The starting design was a 64-residue, three-helix minibinder directed against a Streptomycetaceae protein containing an IS204/IS1001/IS1096/IS1165 transposase DDE domain.

Target: MPSRAVRADMPSPRKITAWTMRPRETLTDSQNERLLQVRLACPDITRACDLARAFADLVRHQRGYLLLEWIRQAEQDAPKPMKGFAGFLRQDLDAVTAGLTLPWSSGVIEGHVNRVRTLKRAMYGRASFELQRTRILTQP

Starting design: SIFALLARFRRKNLSEEDREALKRKIRRYLFRIVARFFAVFLFSKDGGDDDDVEELFEFFLRAA

Modelled complex:
């Protein structure tokens, strides 16, 4: 479908940002549909959106062990400001990781592989409807 | 600024309460930085300049 028609009806950048940074389970069906339409109409933003959401999720759930993988993905193909931010985080990786990791239950290891797989899918943008599955966000 | 928060967080003489308060501040600040960079990127797709985005990146990293 033509992407130009969607620009006239698209939600604002502020709304797209707010919805992307929120936990997926807090979005209404209408908000999820509008985000999907934005990504289909403007595929250039999908990678940045996936990276922003992945960062928000790892900060919210205090999963510092995901930070290095996020940095690698952002350095590879994020827009310049996010790529520069990833480089900044890399310069202080130990301190940032510790700041993103609260006292941590040892039981997190069981979900670790699935969370990395979910993050990689979000960063490639192939399975946005799979991001609505909240398995990794609902596990302890 | 995020530099100051990280410097304080590295100090060894923090109480557990102070350490957890700093972690919350670091999380909020990093969250806001990514949100701002993503929003500025979206505005640049409406015709913004890449140089403007880089200036905002430097501003958020250096200024409080």
């Amino acid at each position: 479908m033509p992407s130009r028609a969607v620009r006239a009806d698209m939600p604002s950048p502020r709304k797209i940002t707010a919805w992307t940074m929120r936990p997926r389970e807090t979005l209404t069906d209408s908000q999820n549909e509008r985000l999907l339409q934005v990504r289909l109409a403007c595929p250039d933003i999908t990678r940045a959106c996936d990276l922003a959401r992945a960062f928000a999720d790892l900060v919210r759930h205090q999963r510092g062990y995901l930070l290095l993988e996020w940095i690698r993905q952002a350095e590879q193909d994020a827009p310049k400001p996010m790529k520069g931010f990833a480089g900044f985080l890399r310069q202080d990786l130990d301190a940032v990781t510790a700041g993103l990791t609260l006292p941590w239950s040892s039981g997190v290891i069981e979900g670790h592989v699935n969370r990395v797989r979910t993050l990689k899918r979000a960063m490639y943008g192939r399975a946005s409807f799979e991001l609505q599955r909240t398995r990794i966000l609902t596990q302890p | 600024s995020i530099f100051a928060l990280l410097a304080r967080f590295r100090r060894k003489n923090l109480s557990e309460e102070d350490r957890e308060a700093l972690k919350r501040k670091i999380r909020r600040y990093l969250f806001r930085i990514v949100a701002r960079f993503f929003a500025v990127f979206l505005f640049s797709k409406d015709g913004g300049d890449d140089d403007d985005v880089e200036e905002l990146f430097e501003f958020f990293l250096r200024a409080a």

Binder helix 2 lay along a largely hydrophobic, helical surface, with L30, V34 and F37 against target F85, and F38 among target I16, T17, T20, A48, C49 and A52. Helix 1 covered the target between F88 and G99, while helix 3 touched P81, G84, F85 and F88. Binder R10 and K45 formed salt bridges with target D92 and D44, respectively. All structures and binding changes described here were computed, not measured.

## Trial 1: A35E, F41L, L61R

Together, A35E, F41L and L61R produced looser predicted binding than the parent sequence, the best design so far, and were discarded. Binder E35 still met target M21, placing a charge beside a nonpolar side chain. L41 kept target P79 but lost I45 and A48, and R61 gave up target F88. Their separate effects were unresolved.

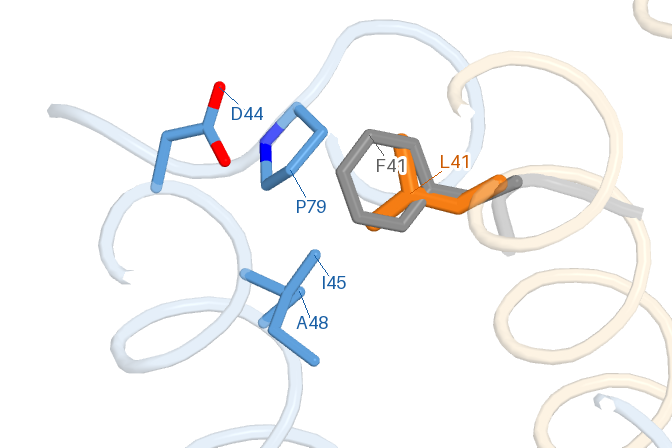
F41L beside target D44, I45, A48 and P79, with the old side chain gray, the new one orange and target residues blue. Only one of the repeated predictions is pictured each time, with dashes for its possible hydrogen bonds; a bond that most other predictions lack is treated as absent in the text.

## Trial 2: K45R

The K45R variant was expected to bind more tightly than the parent sequence and replaced it. At the end of binder helix 2, arginine preserved the salt bridge to target D44 and added packing against C42 and I45. Its broader side chain probably supplied extra contact while retaining the complementary charge.

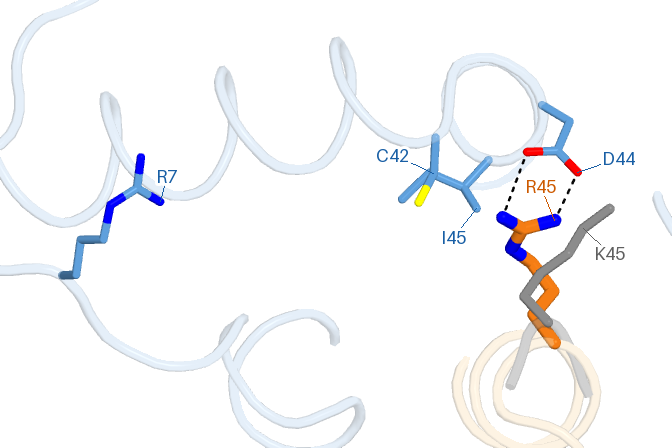
K45R with target R7, C42, D44 and I45.

## Trial 3: A39L

With A39L, the binder was modelled as an essentially unchanged partner, and the parent sequence stood. Leucine on helix 2 exchanged alanine's contact with target T17 for P13 and R14, suggesting room for a larger group but little benefit.

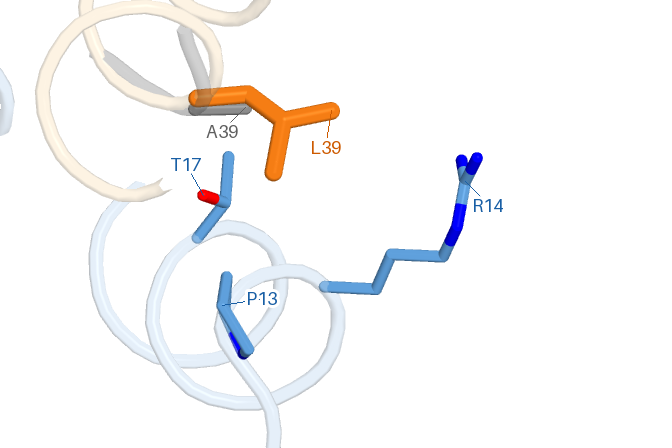
A39L near target P13, R14 and T17.

## Trial 4: L6A, F31M, F41L

Combining L6A, F31M and F41L produced far looser predicted binding, and the set was dropped. The complex could not be modelled reliably, leaving the new contacts unknown. Previously, binder L6 had rested on target A95 and V96, F31 on M21, A56 and V59, and F41 on I45, A48 and P79.

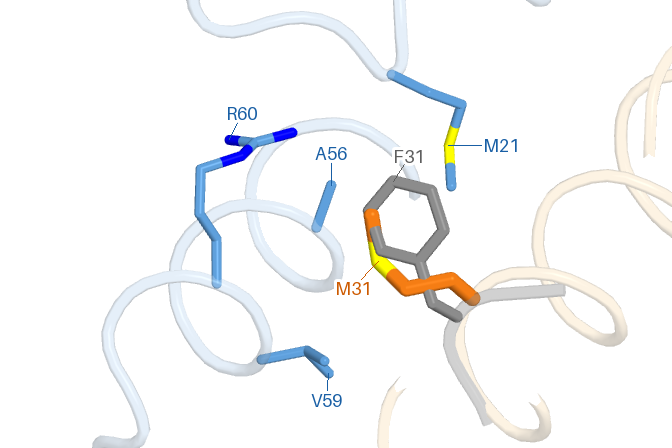
F31M and target M21, A56, V59 and R60.

## Trial 5: L6V

L6V was expected to bind much more weakly than the parent sequence and was rejected. Valine in helix 1 kept target A95 but no longer reached V96, and binder F57 lost target G84. Leucine's length probably helped seat this helix, consistent with the earlier result for the set containing L6A.

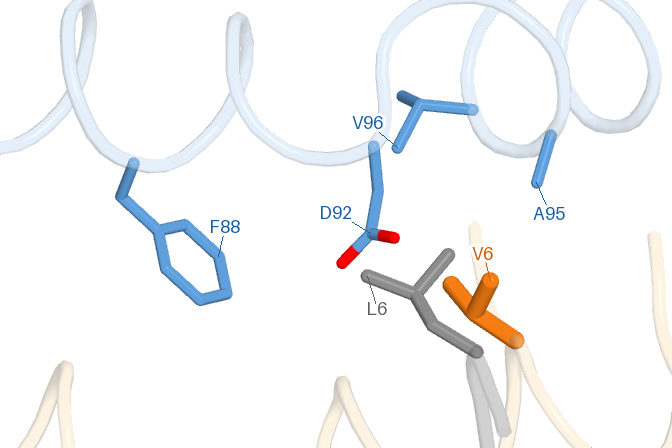
L6V facing target F88, D92, A95 and V96.

## Trial 6: F37G, F57A

Introducing F37G and F57A made the binder a looser predicted partner, so neither was kept. Binder F37 had packed against target P81 and F85, whereas glycine only grazed P81 and M82. A57 lost the contacts with target G84 and F85. Binder V40 gained target P81, but this apparently did not offset the uncovering of F85 or glycine's tendency to destabilize helices.

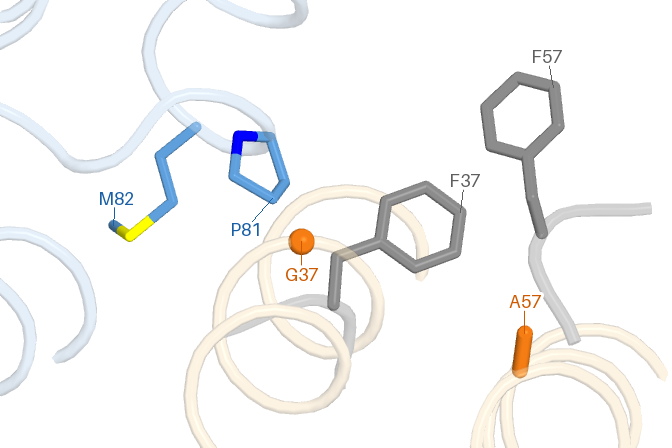
F57A and F37G near target P81 and M82, with the old binder superimposed on the new pose.

## Trial 7: F3W

F3W produced looser computed binding than the parent sequence and was not retained. Both rings packed against target F88 from helix 1, and binder L6 gained target D92. These contacts did not explain the decline.

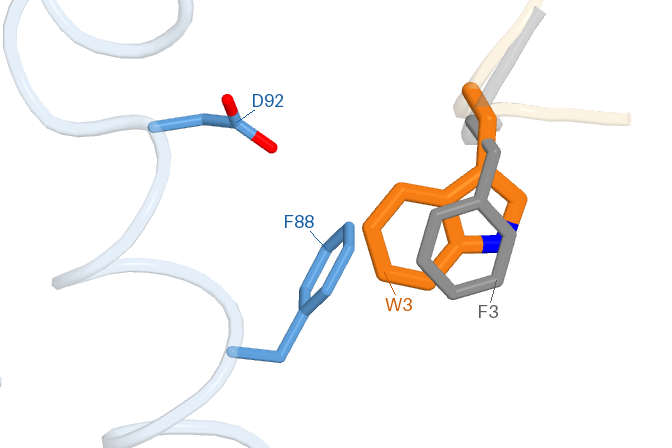
F3W alongside target F88 and D92.

## Trial 8: F9L, E16D, F41L

The variant carrying F9L, E16D and F41L was expected to bind far more weakly and was discarded. No dependable binding arrangement emerged. In the parent sequence, binder F9 had covered target A98 and G99, F41 had met I45, A48 and P79, and E16 had no persistent partner. The loss could not be assigned to one mutation.

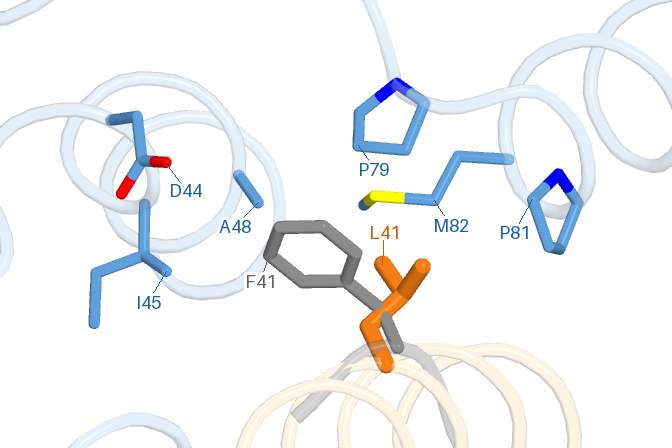
F41L and target D44, I45, A48, P79, P81 and M82.

## Trial 9: V34T

With V34T, the binder became a much looser predicted partner, and the parent sequence remained. In the middle of helix 2, threonine retained target M21 and F55 but lost A52 and F85. Because threonine resembles valine in size, the likely cost was a hydroxyl group in a hydrophobic pocket.

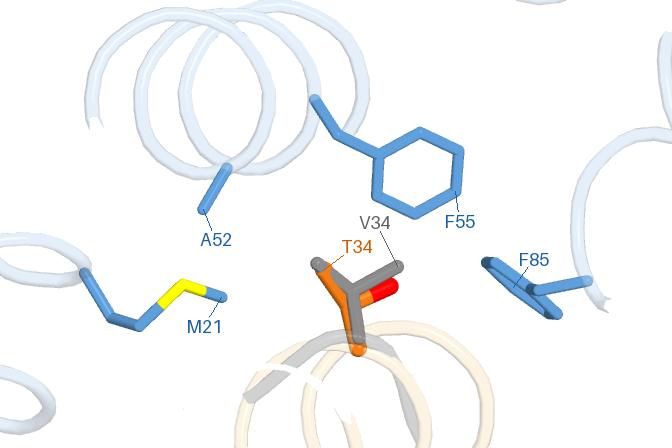
V34T among target M21, A52, F55 and F85.

## Trial 10: K23A, V34M

K23A and V34M jointly produced tighter predicted binding and entered the parent sequence. Binder M34 kept all of valine's partners and also reached target W70 and M82, while A23 still touched target G99. Binder F9 and R19 gained target L102, and R27 traded its hydrogen bond to target Q62 for one to the G99 backbone. Fuller occupation of the pocket was a plausible explanation, although neither mutation was tested alone.

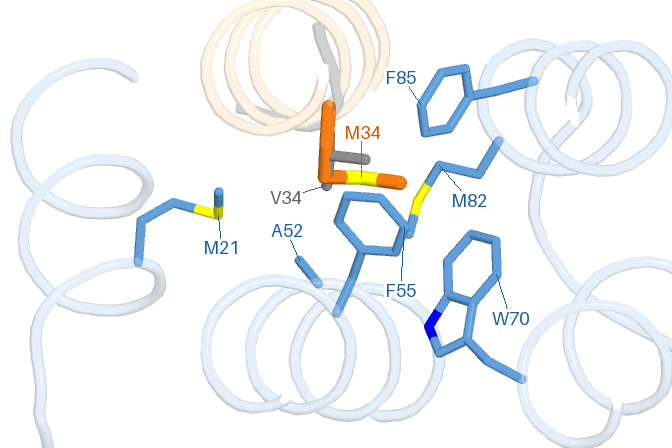
V34M among target M21, A52, F55, W70, M82 and F85.

## Trial 11: F3R, F37L, F57R

The F3R, F37L and F57R variant was expected to bind more tightly and became the parent sequence. Binder R3 still lay against target F88, and L37 preserved packing on target P81 and F85, which glycine had not. Binder L6 gained target F88 and F38 gained M82, while R57, V53 and L61 in helix 3 lost their contacts. The replaced aromatic rings were thus dispensable in this combination, but the source of the gain was unclear.

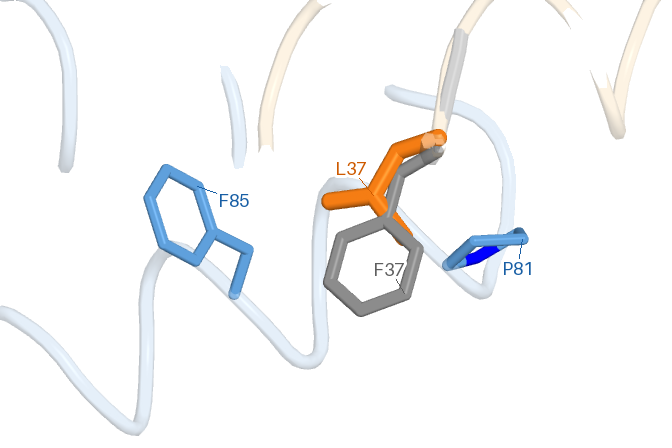
F37L against target P81 and F85.

## Trial 12: F41L

With F41L alone, the binder was modelled as an equivalent partner, and F41 was retained. Leucine kept target P79 and exchanged I45 and A48 for P81 and M82. This suggested that the accompanying mutations drove the losses in trials 1, 4 and 8, although the parent sequence had since changed.

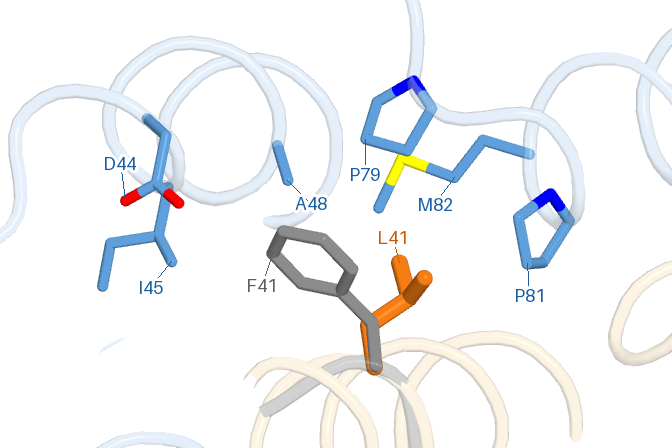
F41L with target D44, I45, A48, P79, P81 and M82.

## Trial 13: I2L, F43E, D46M

I2L, F43E and D46M produced roughly equivalent predicted binding and were not adopted. Binder L2 kept target F88, and E43 kept target P13 but lost R14, forming no salt bridge despite the opposite charges. Binder M46 packed against target M10 and I16, whereas aspartate had only brushed P13. Gains and losses may have cancelled.

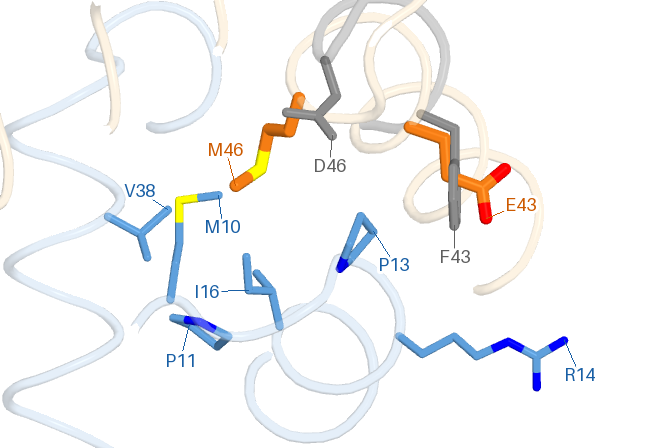
D46M and F43E near target M10, P11, P13, R14, I16 and V38.

## Trial 14: R19F, E55A

The R19F and E55A variant was expected to bind more weakly than the parent sequence and was dropped. Binder F19 failed to maintain arginine's packing on target L102, and A55 removed the salt bridge from helix 3 to target R14. Binder R10 also lost target A95. Either mutation could have been responsible.

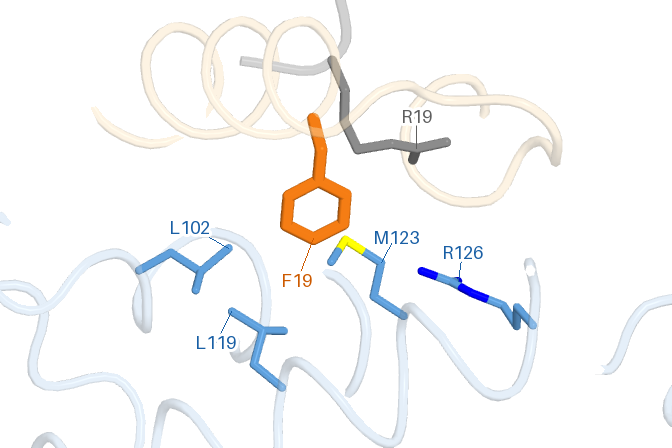
R19F with target L102, L119, M123 and R126.

## Trial 15: I33M, D46M

Adding I33M and D46M left the binder a similar predicted partner, and the parent sequence stood. Binder M33 packed on target F85 as isoleucine had, and M46 again reached target M10 and I16. The extra hydrophobic contact at the end of helix 2 brought no evident advantage.

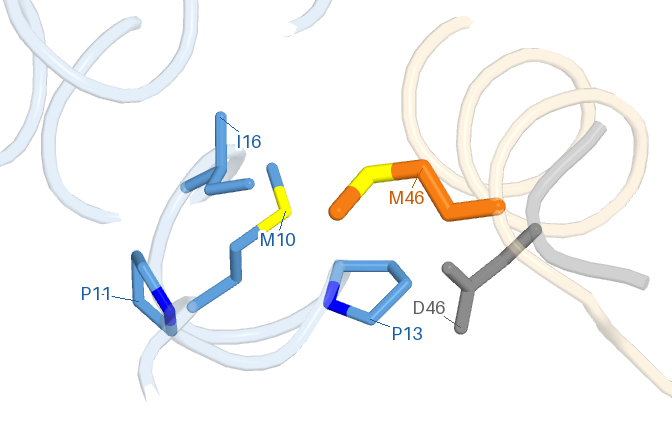
D46M beside target M10, P11, P13 and I16.

## Trial 16: F38M, A39L

F38M and A39L produced about the same computed binding and were not carried forward. Binder M38 kept target T17, A48, C49, A52 and M82 but lost I16 and T20. L39 added target P13 and R14 while retaining T17. Since A39L had been neutral earlier, methionine probably substituted adequately for the ring.

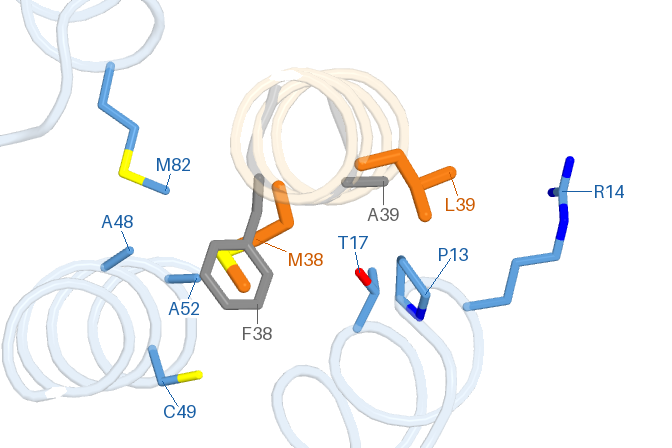
F38M and A39L with target P13, R14, T17, A48, C49, A52 and M82.

## Trial 17: F43V, L56W

The F43V and L56W variant was expected to bind about as tightly as the parent sequence, which was kept. Binder V43 retained target P13 but lost R14, while W56 reached target P81 from helix 3, where leucine had no lasting contact. Both sites appeared tolerant, though their effects may have offset each other.

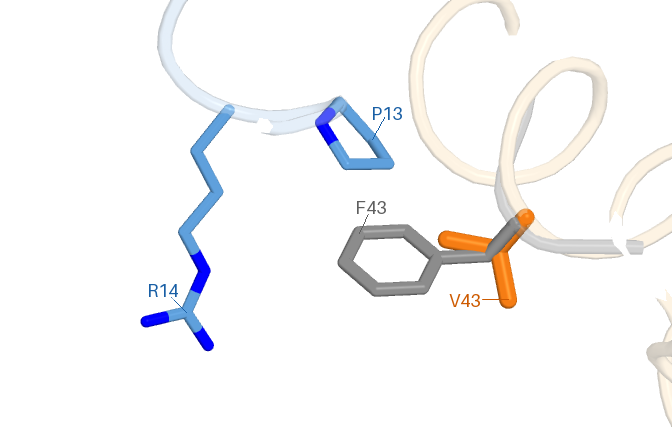
F43V next to target P13 and R14.

## Final design and target preferences

The best design came from trial 11 and carried F3R, K23A, V34M, F37L, K45R and F57R. It was predicted to bind far better than the starting design, with a confidently modelled interface.

Final design: SIRALLARFRRKNLSEEDREALARKIRRYLFRIMARLFAVFLFSRDGGDDDDVEELREFFLRAA

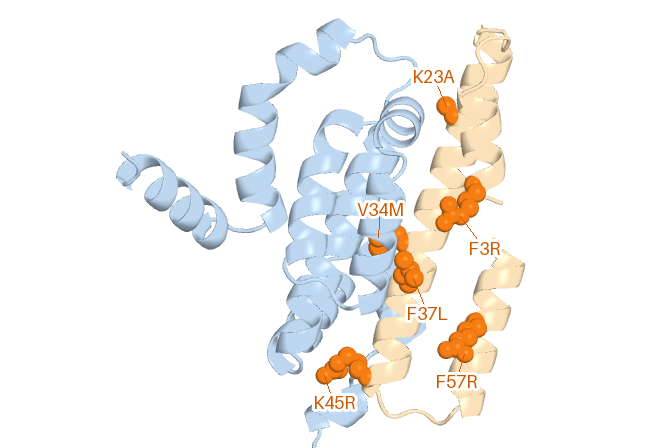
The final complex, with the target pale blue, the binder pale orange and the mutated side chains as orange spheres.

The predictions favored a hydrophobic face on binder helix 2, centered on a nonpolar residue at position 34. Methionine there reached target W70 and M82, flanked by binder L30, F31, L37 and F38. Helix 1 was best served by leucine at position 6, against target A95 and V96, with F9 covering target A98 and G99. At the edge, arginine at binder position 45 was preferred to lysine for target D44. The salt bridges from binder R10 to target D92 and from E55 to target R14 persisted but were not individually tested.

Binder positions 33, 38, 39, 41, 43 and 46 tolerated the nonpolar alternatives tried, without predicted gain. The predictions argued against threonine at binder position 34, a shorter side chain at 6 and tryptophan at 3. They also disfavored stripping the side chains from 37 and 57 together, or replacing R19 and E55 jointly with nonpolar residues.